Side-chain requirements of a minibinder against HosA

The target is HosA, a transcriptional regulator from Pseudomonadota, and the binder is a helical miniprotein of 63 residues.

Target sequence: MNRTLANTFFHLIRELLQDHSSQWQKSLPELSKQQYSILATVSETPGIEQVELMEAAISSKAALAELLSRMEGKGLLKREAGEQDKRRRFIYLTPAGQALFEASRPIADVIDNRYLERVNKEQYESALFALQTMVGKK

Starting binder: SEPFIRGAVNIARRVLREAGLGEEEVERHARELRRLLERKAAEGASMVELVDVTLEEVEKAAQ

The predicted pose of the binder on its target:
């Protein structure tokens, strides 16, 4: 089998991500994928500690703090200091943040499903397992 | 955009039902809210602004 650079695994991953980002920009231009991931994570786990969001945002500590500050300035979330350790920050969605997440989630799902419906369940599960293994999540 | 407005209106339906409004009244408020959000969006309202309007209108209707 002749493989061109265009058919290599990482080239196809980059192509997929670029296309997904294009669809995201068309449908949710005012809410980045990182911001959406933060909203979704905090909605699932209200009061999550700020440090635990680094993985969800795929972000450094400093970049995450800046992102959360901007989201707080937009009224989407609030950060509260720990009662016993004031250096710890716990994150909650405001009513506006929760509503923004809930109104955006069906749109985000449609974007994702554009790609997921092209494969069957077996293909999806195998690809997911492979990706988790490659990034070190087993 | 229309899918986002639909989502916001669905939030309103849920909140009004939880507040005890009957289905006829819920749908009346939903139609009025949809029209308002469509007008605001045509005037250039951001997604955050549309959500704020939604929450304000739901609060008024639930009182």
């Amino acid at each position: 089998m002749n493989r061109t650079l265009a058919n290599t695994f990482f080239h196809l991953i980059r192509e997929l991500l670029q296309d997904h980002s294009s669809q995201w920009q068309k449908s949710l231009p005012e809410l980045s994928k990182q911001q959406y991931s933060i909203l979704a994570t905090v909605s699932e786990t209200p009061g999550i500690e700020q440090v635990e969001l680094m993985e969800a945002a795929i972000s450094s500590k400093a970049a995450l703090a800046e992102l959360l500050s901007r989201m707080e300035g937009k009224g989407l979330l609030k950060r509260e200091a720990g009662e016993q350790d004031k250096r710890r920050r716990f994150i909650y969605l405001t009513p506006a943040g929760q509503a923004l997440f809930e109104a955006s989630r069906p749109i985000a799902d449609v974007i994702d499903n554009r790609y997921l419906e092209r494969v069957n369940k077996e293909q999806y599960e195998s690809a997911l397992f492979a990706l988790q293994t490659m990034v070190g999540k087993k | 955009s229309e899918p986002f407005i639909r989502g916001a209106v669905n939030i309103a339906r849920r909140v009004l039902r939880e507040a005890g409004l009957g289905e006829e009244e819920v749908e009346r408020h939903a139609r009025e809210l949809r029209r308002l959000l469509e007008r605001k969006a045509a005037e250039g309202a951001s997604m955050v602004e549309l959500v704020d309007v939604t929450l304000e209108e739901v609060e008024k209707a639930a009182q």

The site comprises a helical face of HosA, running from Pro95 to Ile107, and a loop carrying Glu30. The face is mostly nonpolar, with an acidic group at Glu102, and the binder meets it with its first and third helices. All structures and binding changes here are computed predictions, not measurements. Each binder mutant is built on and compared with the baseline, the best design up to that point.

1. Ser46Tyr+Met47Thr alters a loop serine that grazes target Glu30 and a third-helix methionine that rests against target Glu30 and Leu100, with a backbone hydrogen bond to Glu30. After these mutations, the predicted affinity is far lower. No reliable binding pose emerges. Threonine may lack the reach of methionine, but the two effects cannot be separated.

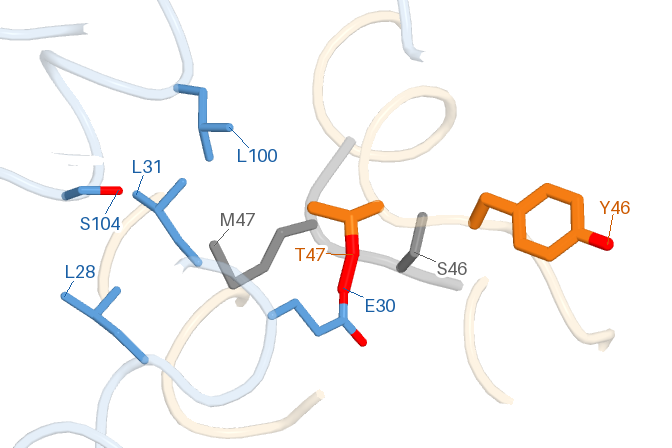
Ser46Tyr+Met47Thr, with old side chains gray, new ones orange, and target residues, including Glu30 and Leu100, blue. These views use one predicted model apiece and draw its polar contacts as dashes; the text goes by what most predictions agree on, which may be fewer bonds.

2. Arg14Pro replaces the first-helix arginine that forms a salt bridge with target Glu102. Relative to the baseline, it makes a much poorer predicted binder. The complex becomes uncertain, plausibly because proline both removes the positive charge and disrupts helical hydrogen bonding.

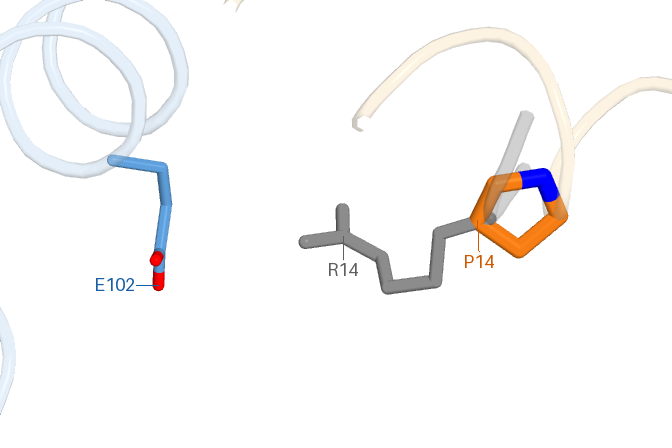
Arg14Pro beside target Glu102.

3. Ile11Met changes a first-helix residue lying against target Ala99, Glu102 and Ala103. The mutant is expected to bind worse than the baseline. Methionine retains only Ala99, suggesting that a flexible, unbranched chain covers this patch less well than a branched one.

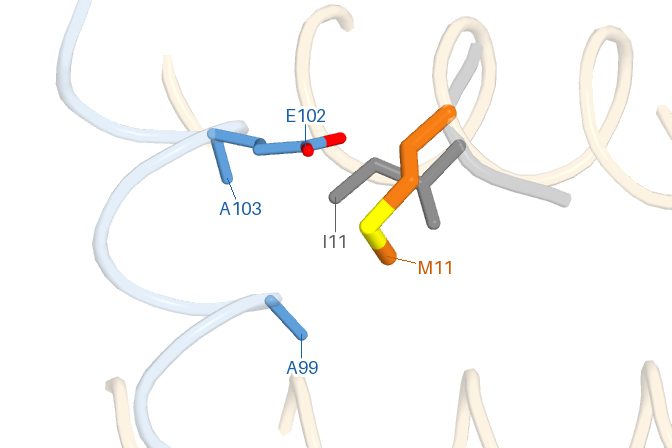
Ile11Met with target Ala99, Glu102 and Ala103.

4. Ala12Phe+Leu21Phe enlarges a first-helix residue and a loop residue, neither in regular contact with HosA. On this prediction, binding would be much weaker. The binder cannot be placed with confidence. Direct contacts do not explain this, although the added rings might disturb the binder's own fold.

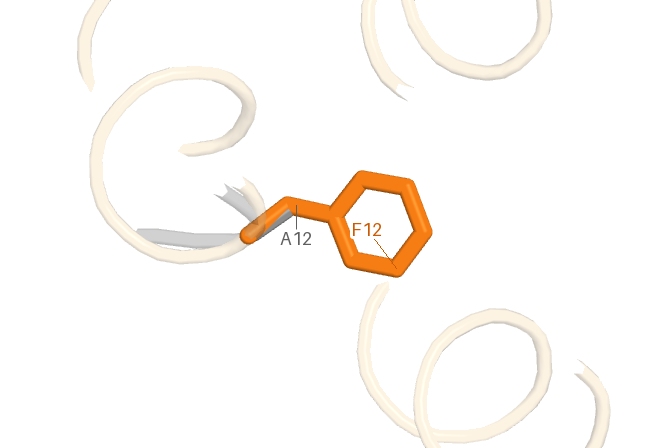
Ala12Phe laid onto the baseline pose, with no target residue near enough to draw.

5. Leu55Ile changes a third-helix leucine that covers target Pro95, Ala96 and Ala99. After the mutation, the computed affinity is far lower. No dependable pose remains. Since the two residues are isomers, shape is the likely cause: isoleucine branches nearer the backbone and may fit poorly between the helices.

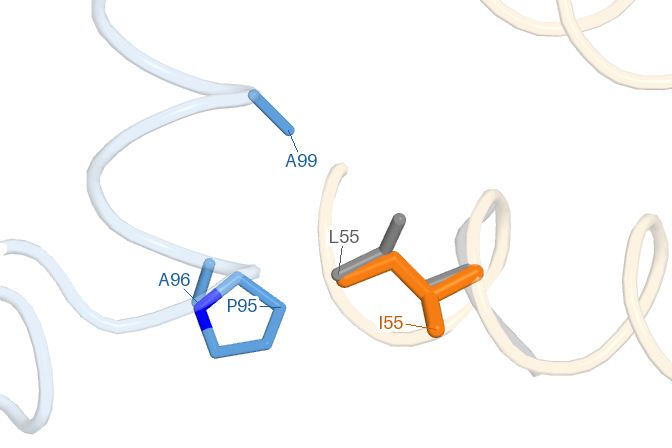
Leu55Ile with target Pro95, Ala96 and Ala99.

6. Asp52Glu lengthens an acidic third-helix residue that just reaches target Ala96. It makes a better predicted binder, which becomes the baseline. Glutamate touches Ala96 just as lightly, so contacts do not explain the gain; its greater preference for helices may steady this segment.

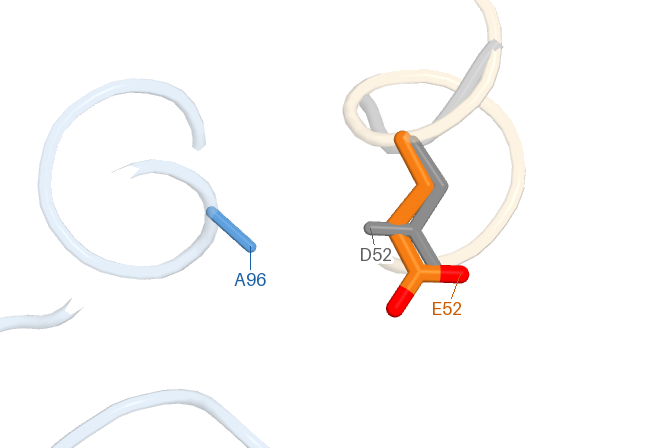
Asp52Glu beside target Ala96.

7. Val51Leu+Leu55Val alters two third-helix residues that share target Ala96 and Ala99, with the first also meeting Leu100 and the second Pro95. The mutant is expected to bind far worse than the baseline. Its placement is unresolved. Moving bulk from one helical turn to the next may spoil a close fit, though either mutation could be responsible.

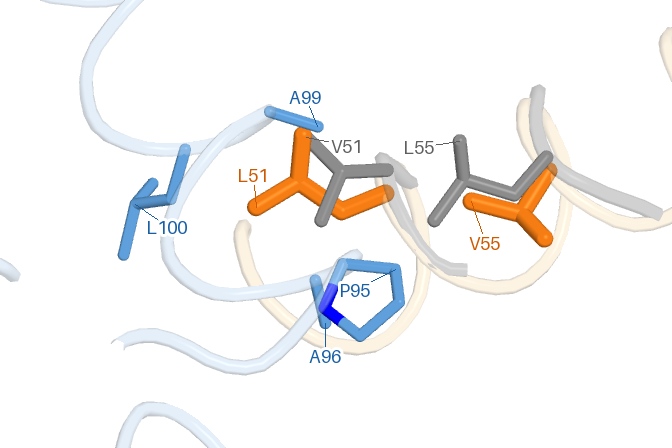
Val51Leu+Leu55Val laid onto the baseline pose, with target Pro95, Ala96, Ala99 and Leu100.

8. Ala8Gln replaces a first-helix alanine that brushes target Ala103. On this prediction, binding would be much weaker. No convincing complex forms, perhaps because the helices approach too closely here to admit a long polar side chain.

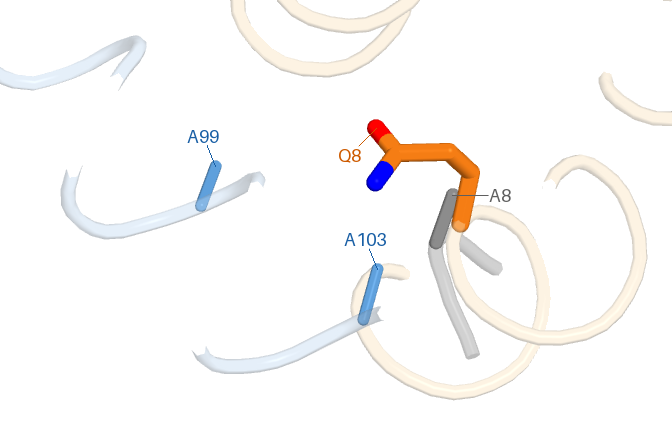
Ala8Gln with target Ala99 and Ala103.

9. Ala8Ser+Arg14Trp changes the same alanine near target Ala103, along with the arginine paired with target Glu102. After these mutations, the predicted affinity is far lower. The pose is uncertain. Tryptophan cannot form the salt bridge, and serine may bring a hydroxyl into nonpolar surroundings, but their separate costs are unknown.

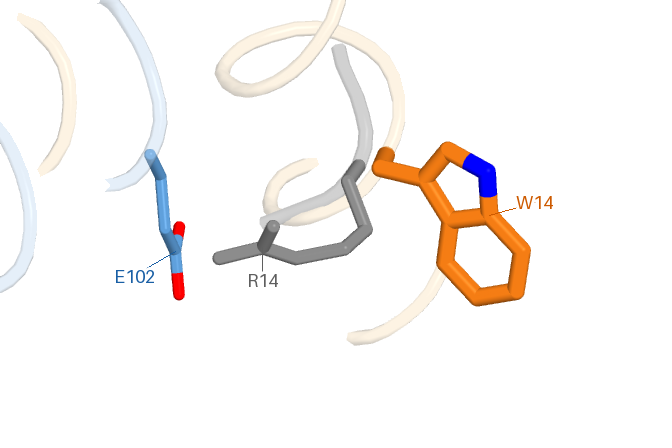
Arg14Trp laid onto the baseline pose, beside target Glu102.

10. Val51Tyr puts an aromatic ring where valine nestles among target Ala96, Ala99 and Leu100. Relative to the baseline, it makes a much poorer predicted binder. There is no trustworthy pose, probably because tyrosine is too large for the space between the helices.

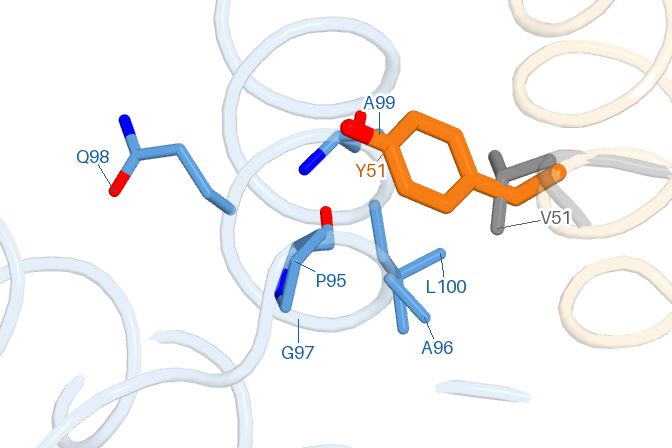
Val51Tyr laid onto the baseline pose, with target Pro95 through Leu100.

11. Pro3Glu+Met47Leu changes the first-helix proline touching target Ile107 and the methionine spanning target Glu30 and Leu100. The mutant is expected to bind far worse than the baseline. It adopts no clear position on HosA. Leucine may be too short or too branched to replace methionine, although this pair alone cannot assign the loss.

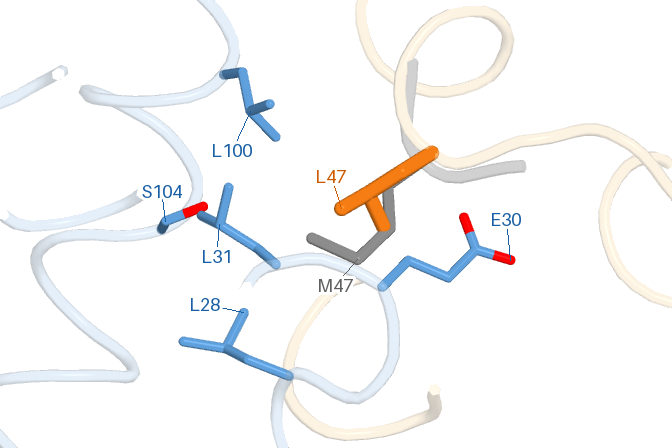
Met47Leu with target Leu28, Glu30, Leu31, Leu100 and Ser104.

12. Met47Gly removes the side chain that lies across target Glu30 and Leu100. On this prediction, binding would be much weaker. Glycine only skims those residues, the backbone hydrogen bond disappears, and the binder shifts, so that its Phe4 loses target Ile107 and its Leu55 loses target Ala99. Methionine thus appears to help position the whole interface.

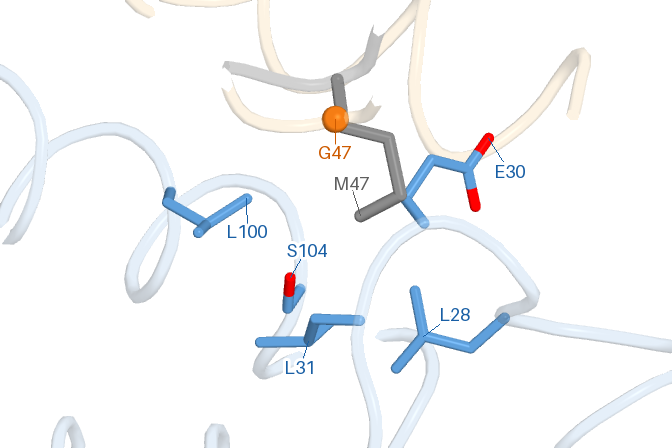
Met47Gly with target Leu28, Glu30, Leu31, Leu100 and Ser104.

13. Phe4Tyr adds a hydroxyl to the first-helix ring seated against target Leu100, Ala103 and Ile107. After the mutation, the computed affinity is far lower. The complex is no longer well defined, suggesting that this nonpolar patch offers the hydroxyl neither room nor a hydrogen-bonding partner.

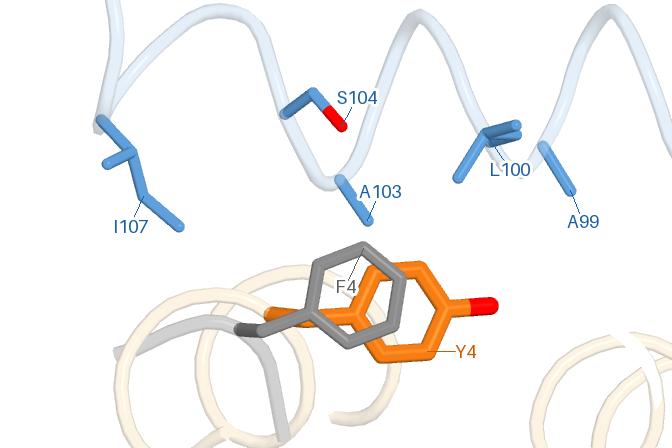
Phe4Tyr laid onto the baseline pose, near target Leu100, Ala103 and Ile107.

14. Pro3Glu, now alone, replaces the proline against target Ile107. It makes a roughly equivalent predicted binder, and the baseline stands. Glutamate keeps that contact, presumably through its methylene groups. This tolerance points to Met47Leu as the main cause of the loss in mutant 11.

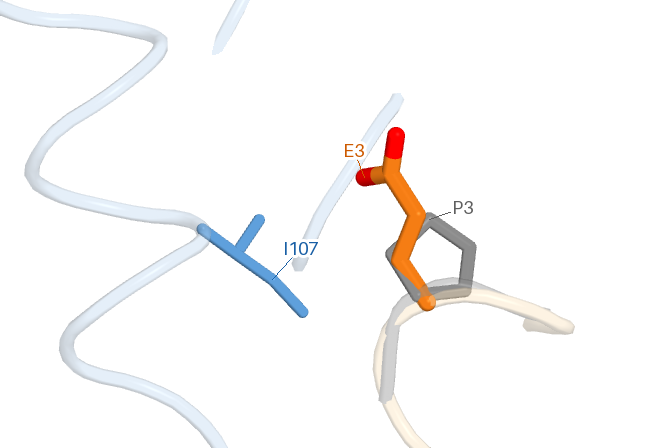
Pro3Glu beside target Ile107.

15. Phe4Leu+Arg14Lys replaces the ring against target Leu100, Ala103 and Ile107 and the arginine paired with target Glu102. The mutant is expected to bind far worse than the baseline. Leucine keeps Ala103 and Ile107 but loses Leu100, while lysine makes no lasting contact. Both mutations preserve chemical class but shorten reach, and either or both may account for the result.

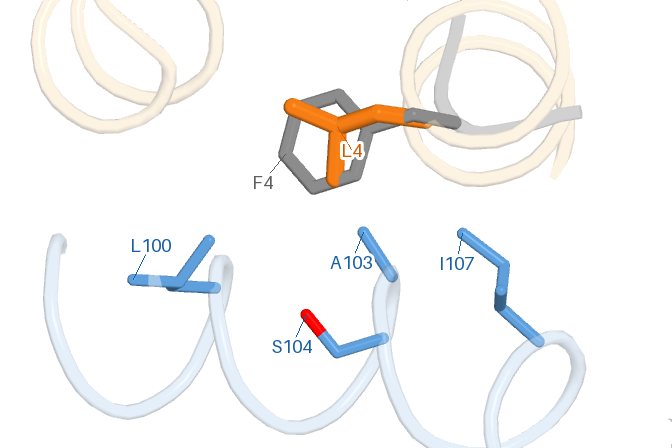
Phe4Leu with target Leu100, Ala103, Ser104 and Ile107.

16. Pro3Leu+Glu52Met changes the proline on target Ile107 and the glutamate at the edge of target Ala96. On this prediction, binding would be little different, and neither mutation is kept. Leucine maintains the Ile107 contact and methionine sits more fully against Ala96, but binder Leu55 loses target Ala99. The gain and loss may offset each other.

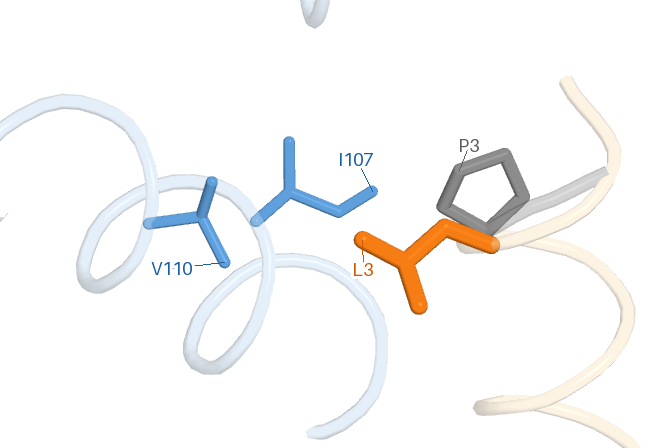
Pro3Leu with target Ile107 and Val110.

17. Ile11Met, this time on the baseline carrying Asp52Glu, again replaces the isoleucine against target Ala99, Glu102 and Ala103. After the mutation, the predicted affinity is lower. As in mutant 3, methionine holds only Ala99, which supports a preference for a compact, branched side chain.

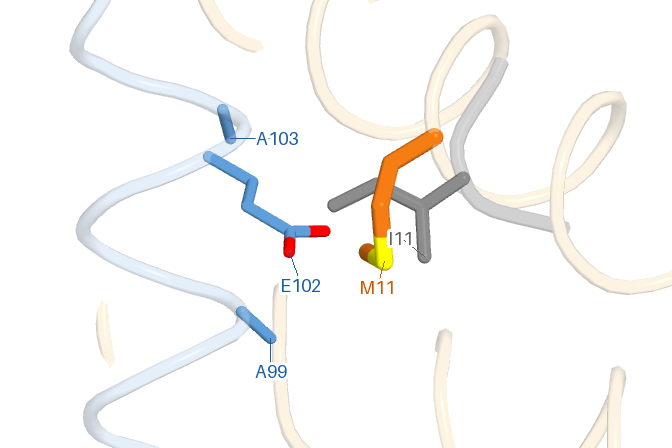
Ile11Met beside target Ala99, Glu102 and Ala103.

18. Ile11Val+Glu38Gln trims the isoleucine on target Ala99, Glu102 and Ala103 and neutralizes a second-helix residue with no persistent target contact. The pair makes a better predicted binder, which becomes the baseline. Valine keeps the same partners, and glutamine stays out of the interface. Valine may fit more comfortably, or the charge change may help, but the contacts do not decide between them.

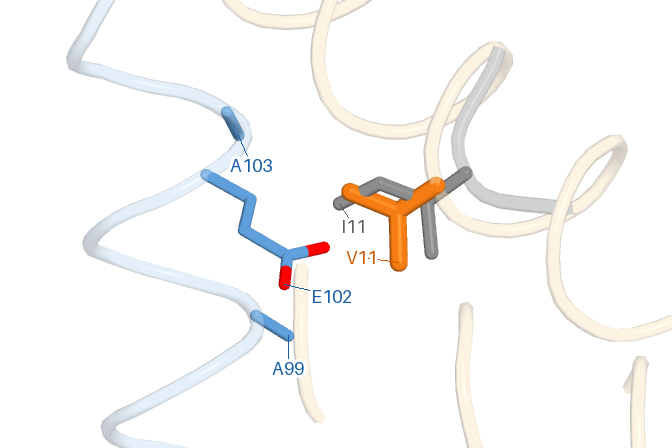
Ile11Val with target Ala99, Glu102 and Ala103.

19. Arg14His+Met47Tyr replaces the arginine paired with target Glu102 and the methionine on target Glu30 and Leu100. The mutant is expected to bind worse than the baseline. Histidine makes no stable contact. Tyrosine keeps the backbone hydrogen bond and lies against target Leu28 and Glu30, but both it and binder Val51 lose target Leu100. The added loop contact apparently cannot offset these losses.

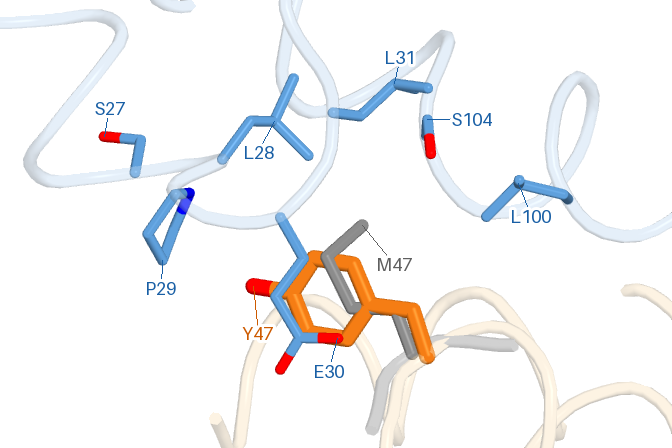
Met47Tyr with target Ser27 through Leu31, Leu100 and Ser104.

The best design overall is mutant 18, which carries Ile11Val+Glu38Gln+Asp52Glu and is predicted to bind far better than the starting binder. Its confidently modelled interface preserves the original contacts and adds one between binder Val48 and target Leu76.

Final binder: SEPFIRGAVNVARRVLREAGLGEEEVERHARELRRLLQRKAAEGASMVELVEVTLEEVEKAAQ

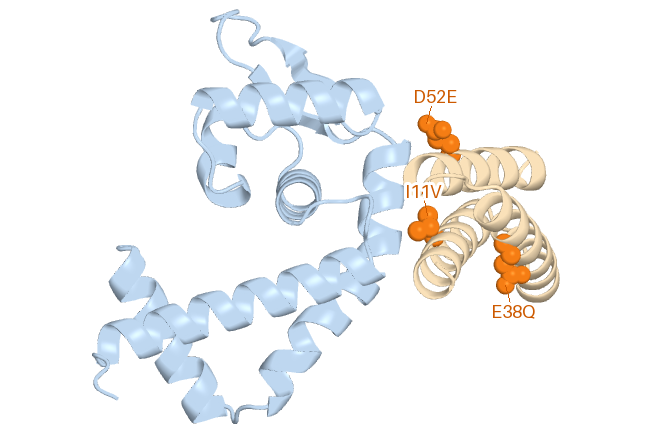
The final complex, with HosA pale blue, the binder pale orange, and side chains that differ from the start as orange spheres.

The predictions favor a closely fitted nonpolar surface supported by a salt bridge. On the binder's first helix, this means phenylalanine at position 4 against target Leu100, Ala103 and Ile107, a small alanine at 8, valine or isoleucine rather than methionine at 11, and arginine at 14 to reach target Glu102. On the third helix, it means methionine at 47 to span target Glu30 and Leu100, with valine at 51 and leucine at 55 around target Ala96 and Ala99. Binder positions 3 and 52 are more permissive, although glutamate is preferred to aspartate at 52.

The predictions disfavor extra bulk at binder positions 8 and 51, a hydroxyl on the ring at 4, a shorter side chain at 47, and loss of the salt bridge at 14. Even substitutions as conservative as Phe4Tyr and Leu55Ile carry large predicted costs, so this face of HosA appears to select for side-chain shape as well as nonpolar character.